The binder covers an arginine-rich surface of a bacterial helix-turn-helix transcriptional regulator, reaching across helices and onto the neighbouring strands and loops. Among the positive charges lie exposed backbone groups and small hydrophobic patches.

The target sequence is: MKSNISGCSVEEAMRLLGGRWRLLIASYLIDGPRRFNDLRRDMPGISQRSLTLDLRALEEAGLVKRTVYPTAPVKVEYELTPDGERLKPVVEVMKEFGLWVKGKAPD

The 72-residue minibinder starts as: SFLERVYRRLRRLIRRGEPGEEAVVEDLDDLFDEEDDDDAVDAGAVLQQGVIEAPPDEAEDVLDRLYAELSQ

Predicted complex (target, then binder):
Amino acid sequence: MKSNISGCSVEEAMRLLGGRWRLLIASYLIDGPRRFNDLRRDMPGISQRSLTLDLRALEEAGLVKRTVYPTAPVKVEYELTPDGERLKPVVEVMKEFGLWVKGKAPD
Amino acid sequence: SFLERVYRRLRRLIRRGEPGEEAVVEDLDDLFDEEDDDDAVDAGAVLQQGVIEAPPDEAEDVLDRLYAELSQ
């Protein structure tokens, strides 16, 4: 539990948000619930395996909630939990840094 | 159908041994990646997750019950 030592807090955040896709997934959930294929369409290049495993990791961390609606046909949606809403400012800072990175890309 | 193909893959995995989450998602990756029907994908995901969450000695029974429910 003593994970919040100097320098360790960034490491702890990366344990939850590491990899190419997790923070990007969270960014697409900011505006409301999404179905699995909504997220796949938003992220060309993500495999079903990667999306499944990363959604499970976010769910296990308590940042994403999976809801199965017992309709005919069945519907499954993913959304940020109240704890997951803490990712909104993180996404905004990352977006700003990403814009700076894009401005440096060679032509 | 897509749902039947997911069902068959999951049953094969169960009968070959206790499927772990990573093995299940890896085996089904090609089926899910080529399917664009949101309802089909959601139904398949219910089957997949049900197997992953089930105790190993109950996985086939859980799969069969879910498949019957989703096929109606």

All structures and binding outcomes here are computed, not measured. Each round makes one or two swaps in the best design so far, and they are carried forward only if the prediction improves.

Does the starting binder gain or lose affinity with Asp37Glu and Val41Glu? It is predicted to lose a great deal, and neither swap is kept. The binder's Val41, in helix 3, rests against the target's Phe36 and Asn37, while its loop residue Asp37 only grazes that asparagine. The variant cannot be placed reliably. Pushing a charge against an aromatic ring is a plausible cause, though the swaps are not tested separately.

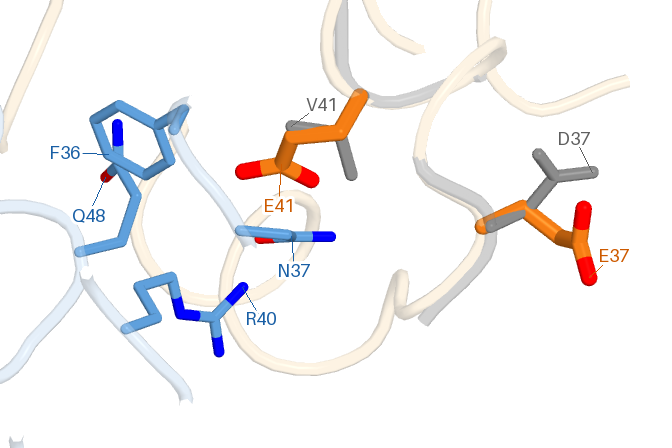
Val41Glu and Asp37Glu, with old side chains in gray, new ones in orange, and the target's Phe36, Asn37, Arg40 and Gln48 in blue. These views use one predicted model apiece and draw its polar contacts as dashes; some don't hold up in repeat predictions, and the text doesn't count them.

Which binds more strongly, a variant with Leu28Arg and Asp33Asn or the best design so far? The existing design, by a wide predicted margin. In binder helix 2, Asp33 forms a salt bridge with target Arg40 and a hydrogen bond to the backbone of target Gln48, a residue that binder Leu28 brushes. The variant has no dependable binding position. Removing an acid and adding an arginine may both be unwelcome on so positive a surface.

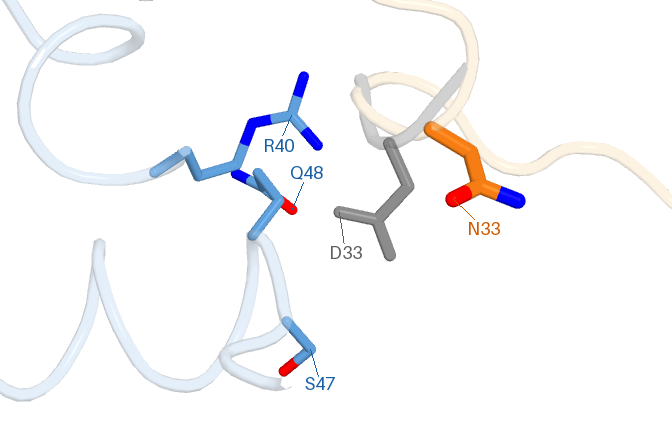
Asp33Asn, laid onto the earlier design's pose, beside target Arg40, Ser47 and Gln48.

What happens when the binder carries Asp38Ala? Predicted binding deteriorates, so the aspartate stays. This helix 3 residue sits near the target's own Asp38 but also pairs with target Arg41. Alanine only skims target Arg35 and Asn37, and a backbone hydrogen bond from binder Glu35 to target Asn37 disappears. The salt bridge seems to be worth more than relief from the like charge.

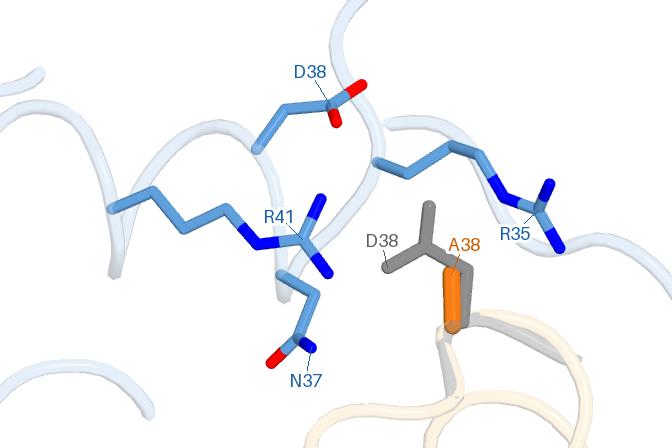
Asp38Ala with the target's Arg35, Asn37, Asp38 and Arg41.

Does a variant with Ala45Leu and Glu69Gln outperform the best design so far? Yes, it is predicted to, and both swaps are carried forward. In binder helix 3, Ala45 hardly reaches target Arg66, whereas leucine settles against target Phe36. Binder position 69, in helix 4, has no lasting contact in either form. Added hydrophobic packing is the likelier explanation, although the leucine is not tried alone.

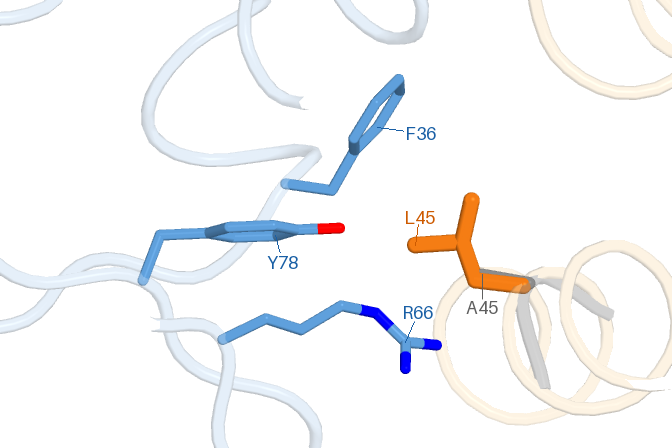
Ala45Leu with the target's Phe36, Arg66 and Tyr78.

Would Arg8Glu make the binder better? Probably not; the prediction looks unchanged, and the swap is dropped. Neither side chain at this helix 1 position holds a contact with the target, which may be why even reversing the charge matters little.

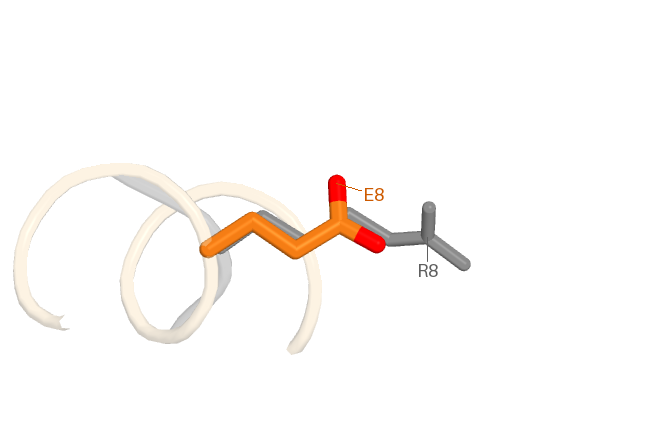
Arg8Glu, with no target residue near enough to draw.

Would Glu22Asp with Asp33Glu make binding weaker or stronger? Probably neither; the designs are computed to be roughly equal, so nothing is adopted. Both helix 2 swaps preserve the charge. Binder residue 22 still just grazes target Leu53, and Glu33 keeps the bonds to target Arg40 and Gln48 while leaning on target Ser47 and Gln48. Binder Asp29, however, loses contacts with target Gln48 and Arg49, perhaps cancelling any benefit.

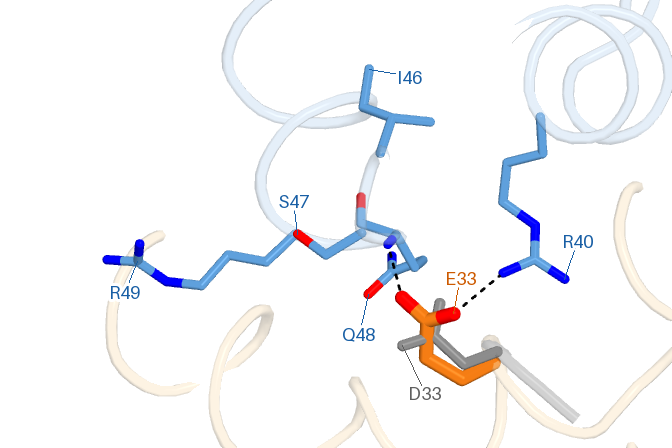
Asp33Glu with the target's Arg40, Ser47, Gln48 and Arg49.

Does the binder gain or lose affinity with Gln48Met? Neither; predicted affinity is about the same, and the swap is set aside. The binder's Gln48, in helix 3, lightly touches the target's Gln48 and Thr52. Methionine only brushes that threonine, so little appears to be gained or lost.

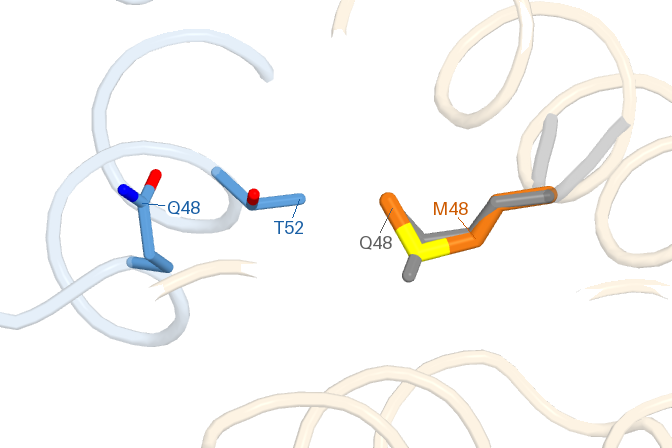
The binder's Gln48Met beside the target's Gln48 and Thr52.

How does Gln49Leu rank against the best design so far? The variant is predicted to bind more strongly and takes its place. In binder helix 3, Gln49 hydrogen-bonds to target Arg56 and lies against target Arg66. Leucine gives up the hydrogen bond but packs against both arginines, whose long hydrocarbon stems can suit a nonpolar neighbour. Binder Glu21 also gains packing with target Arg56, and binder Glu53 a salt bridge with target Arg66, which may contribute.

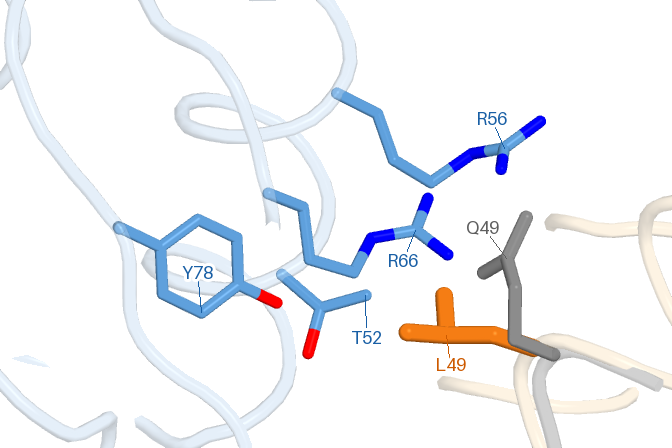
Gln49Leu with the target's Thr52, Arg56, Arg66 and Tyr78.

What happens to binding with Ala43Arg and Leu49Met? It is predicted to deteriorate sharply, and both are discarded. In binder helix 3, Ala43 barely reaches target Val74, while Leu49 lies across target Arg56 and Arg66. No trustworthy arrangement emerges for the variant. A bulky positive residue may fit poorly at 43, or methionine may pack less well at 49.

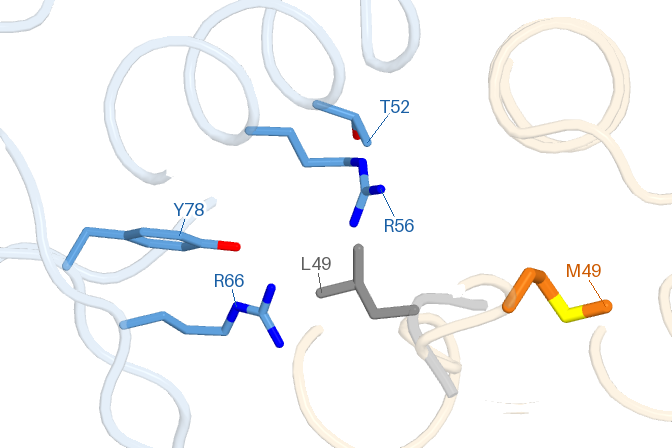
Leu49Met, laid onto the earlier design's pose, near target Thr52, Arg56, Arg66 and Tyr78.

Does Phe32Asn outperform the best design so far? No, it underperforms badly in the prediction, and phenylalanine stays. This helix 2 residue presses against target Gln48, and its backbone hydrogen-bonds to target Arg40. With asparagine, the binder's placement becomes uncertain. Since asparagine could offer the same backbone bond, the loss of the large hydrophobic ring is the likelier problem.

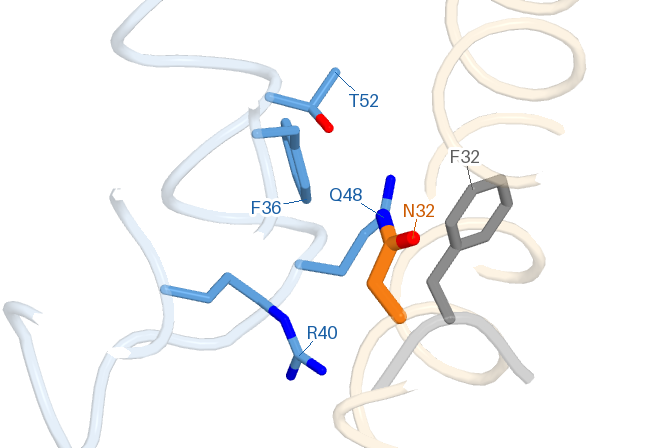
Phe32Asn, laid onto the earlier design's pose, near target Phe36, Arg40, Gln48 and Thr52.

Would Glu22Val with Asp42Glu improve the binder? Probably not; modelled binding looks worse, and neither is kept. Valine gives up the salt bridge that binder Glu22 now makes with target Arg49. In helix 3, Glu42 retains aspartate's bonds to target Arg35 and the backbone of target Val76, but packs against Arg35 in place of target Lys75. Binder Val41 also slips off target Phe36. Either the lost charge or the longer acid could be responsible.

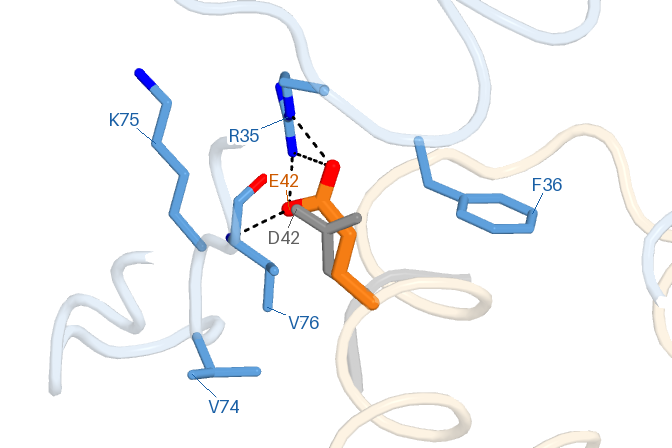
Asp42Glu with the target's Arg35, Phe36, Lys75 and Val76.

Would a variant with Ile52Met and Glu53Ile bind more weakly or more strongly? Much more weakly, the prediction says, so both helix 3 swaps are dropped. Met52 packs against target Thr52 and Arg56, where isoleucine only grazed the arginine. Ile53, though, forfeits salt bridges to target Arg56 and Arg66, and binder Glu21 loses packing too. The missing charge pairs probably outweigh the added contact.

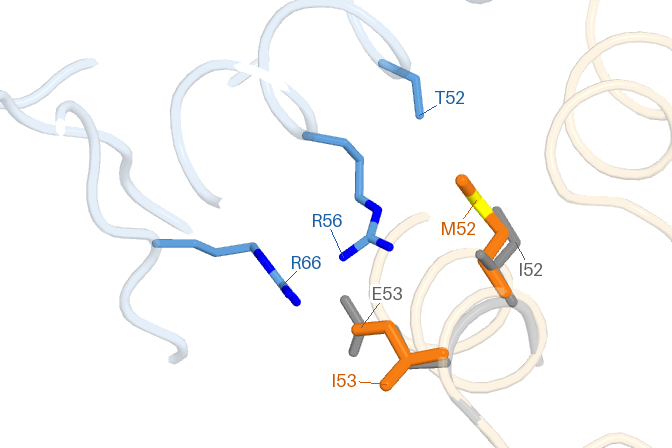
Glu53Ile and Ile52Met with the target's Thr52, Arg56 and Arg66.

Is affinity gained or lost with Ile52Asp? It is predicted to be lost in part, and isoleucine remains. An acid near target Arg56 might seem attractive, but aspartate, like isoleucine, scarcely touches it. Meanwhile binder Glu53 loses its salt bridge to that arginine, suggesting that the extra charge disturbs an existing pairing without supplying its own.

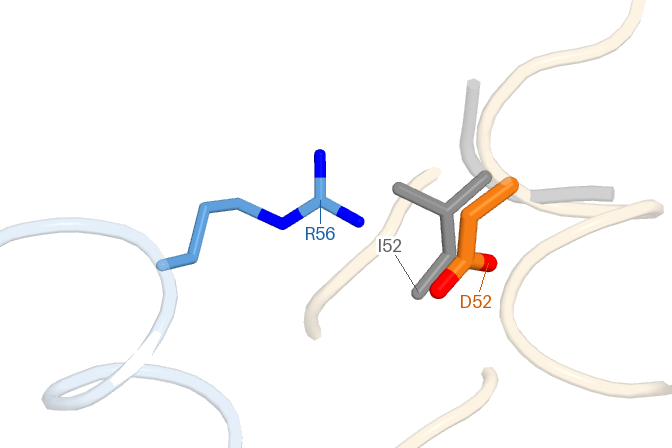
Ile52Asp beside the target's Arg56.

Which binds more strongly, the Asp42Trp variant or the best design so far? The existing design is predicted to be far stronger. Binder Asp42 pairs with target Arg35, hydrogen-bonds to the backbone of target Val76 and fits against target Lys75. Tryptophan leaves the complex without a convincing arrangement, presumably because it lacks the charge and is too large for this polar niche.

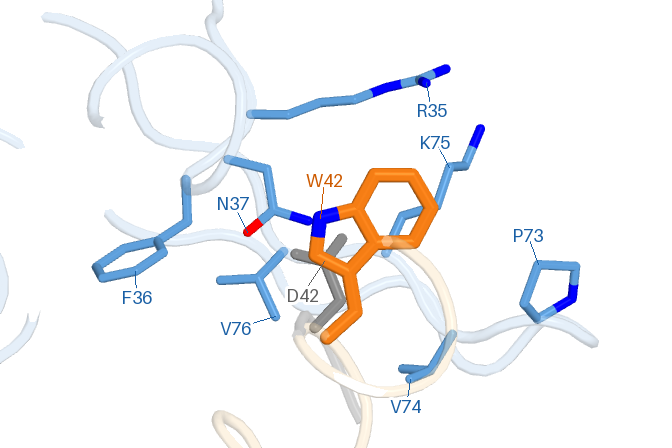
Asp42Trp with the target's Arg35, Val74, Lys75 and Val76.

What does Ala43His do to binding? Predicted binding falls steeply, and alanine stays. Binder Ala43 makes only glancing contact with target Val74, and the variant cannot be positioned with confidence, so the contacts do not explain the drop. Together with the earlier arginine variant, it hints that this position has room only for something small.

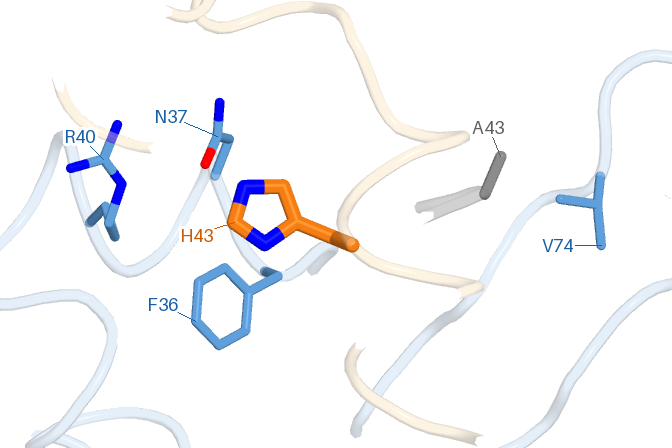
Ala43His, laid onto the earlier design's pose, with target Phe36, Asn37, Arg40 and Val74.

Does a binder with Glu21Met and Val46Tyr outperform the best design so far? No, it is computed to do far worse and is discarded. In helix 2, Met21 still lies against target Leu53 and Arg56 but cannot form glutamate's salt bridge with the latter. In helix 3, Tyr46 keeps valine's contact with target Val74 and also reaches target Val68. The lost charge pair may be to blame, though tyrosine's bulk cannot be excluded.

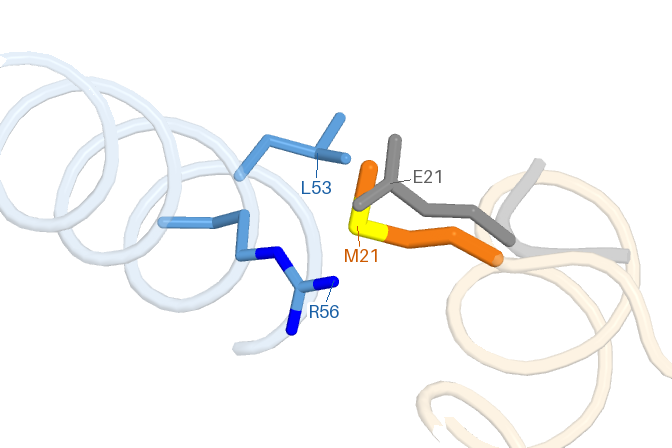
Glu21Met with the target's Leu53 and Arg56.

Would Gln48Met with Leu70Ala make the binder better? Probably, yes; predicted binding improves, and both are carried forward. Binder Met48 trades a hydrogen bond to the target's Gln48 for packing against that residue and target Thr52, while binder Asp29 gains a hydrogen bond to the same glutamine. In helix 4, Ala70 gives up leucine's contact with target Val74. Methionine alone made no clear difference earlier, so the gain may depend on Ala70, on the Leu49 adopted since, or on the combination.

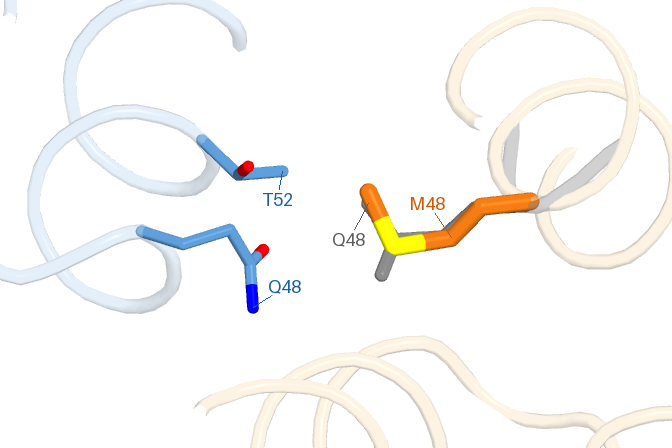
The binder's Gln48Met with the target's Gln48 and Thr52.

Would Asp38Trp with Val41Trp weaken or strengthen binding? A large weakening is predicted, and neither is kept. Binder Trp38 rests on target Asn37 but sacrifices the salt bridge to target Arg41, as alanine did. Binder Trp41 keeps valine's partners and extends to target Gln48, while contacts along binder helix 2 rearrange. The two large rings may shift how the binder sits.

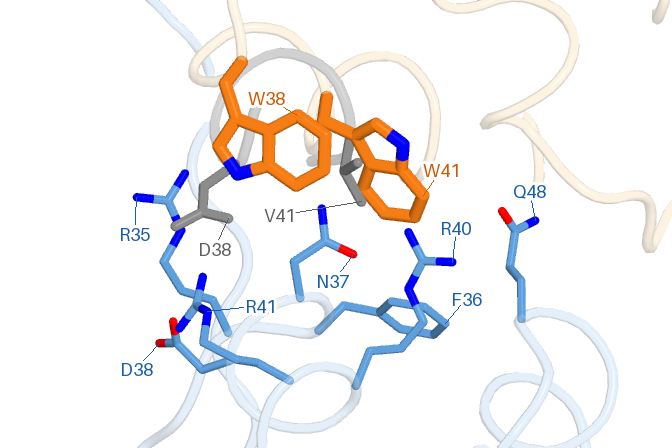
Val41Trp and Asp38Trp with the target's Phe36, Asn37, Arg41 and Gln48.

Does the binder gain or lose affinity with Asp33Glu and Asp36Glu? Neither; computed affinity stays about level, and the pair is not adopted. This time binder Glu33 only skims target Arg40, without aspartate's bonds, and binder loop residue 36 stays at the fringe of target Asn37 and Arg41. The contacts do not explain why losing those bonds costs so little.

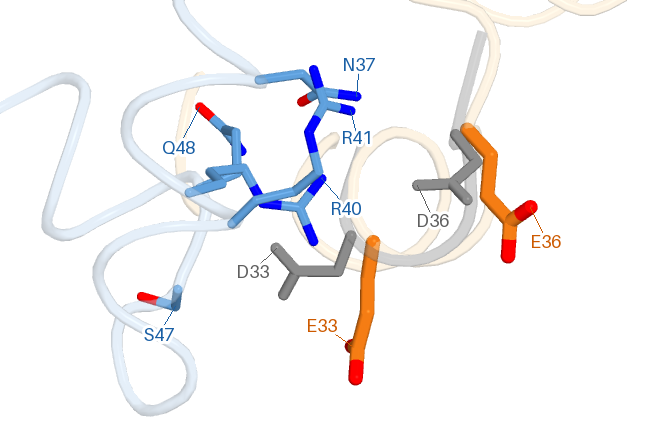
Asp33Glu and Asp36Glu with the target's Asn37, Arg40, Arg41 and Gln48.

The best design overall carries Ala45Leu, Gln48Met, Gln49Leu, Glu69Gln and Leu70Ala. It is predicted to bind far better than the start, with a confidently modelled interface.

Its sequence is: SFLERVYRRLRRLIRRGEPGEEAVVEDLDDLFDEEDDDDAVDAGLVLMLGVIEAPPDEAEDVLDRLYAQASQ

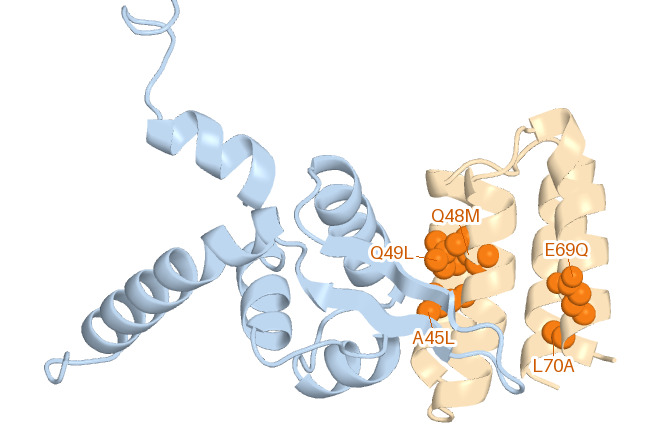
The final complex, with the target in pale blue, the binder in pale orange and the side chains that differ from the start as orange spheres.

What, then, does this target want from a binder? The predictions favor acids on helices 2 and 3 placed to meet its arginines. Binder Glu21 and Glu53 pair with target Arg56, and Glu53 also with target Arg66. Binder Glu26 and Asp29 meet target Arg49, Asp33 meets target Arg40, Asp38 meets target Arg41, and Asp39 and Asp42 meet target Arg35. The aspartates at 29, 33 and 42 also bond to the target's backbone, and glutamate is tolerated at 33.

Between these charges, the predictions favor hydrophobic side chains: binder Val41 and Leu45 on target Phe36, Val46 on target Val74, Phe32 and Met48 on target Gln48, and Leu49 along target Arg66. They favor keeping position 43 small, and disfavor a small polar residue at 32, a bulky one at 42 or an extra acid at 52. With less certainty, since many of those swaps came in pairs, they also argue against removing acids that form salt bridges and against putting charge or great bulk at binder position 41.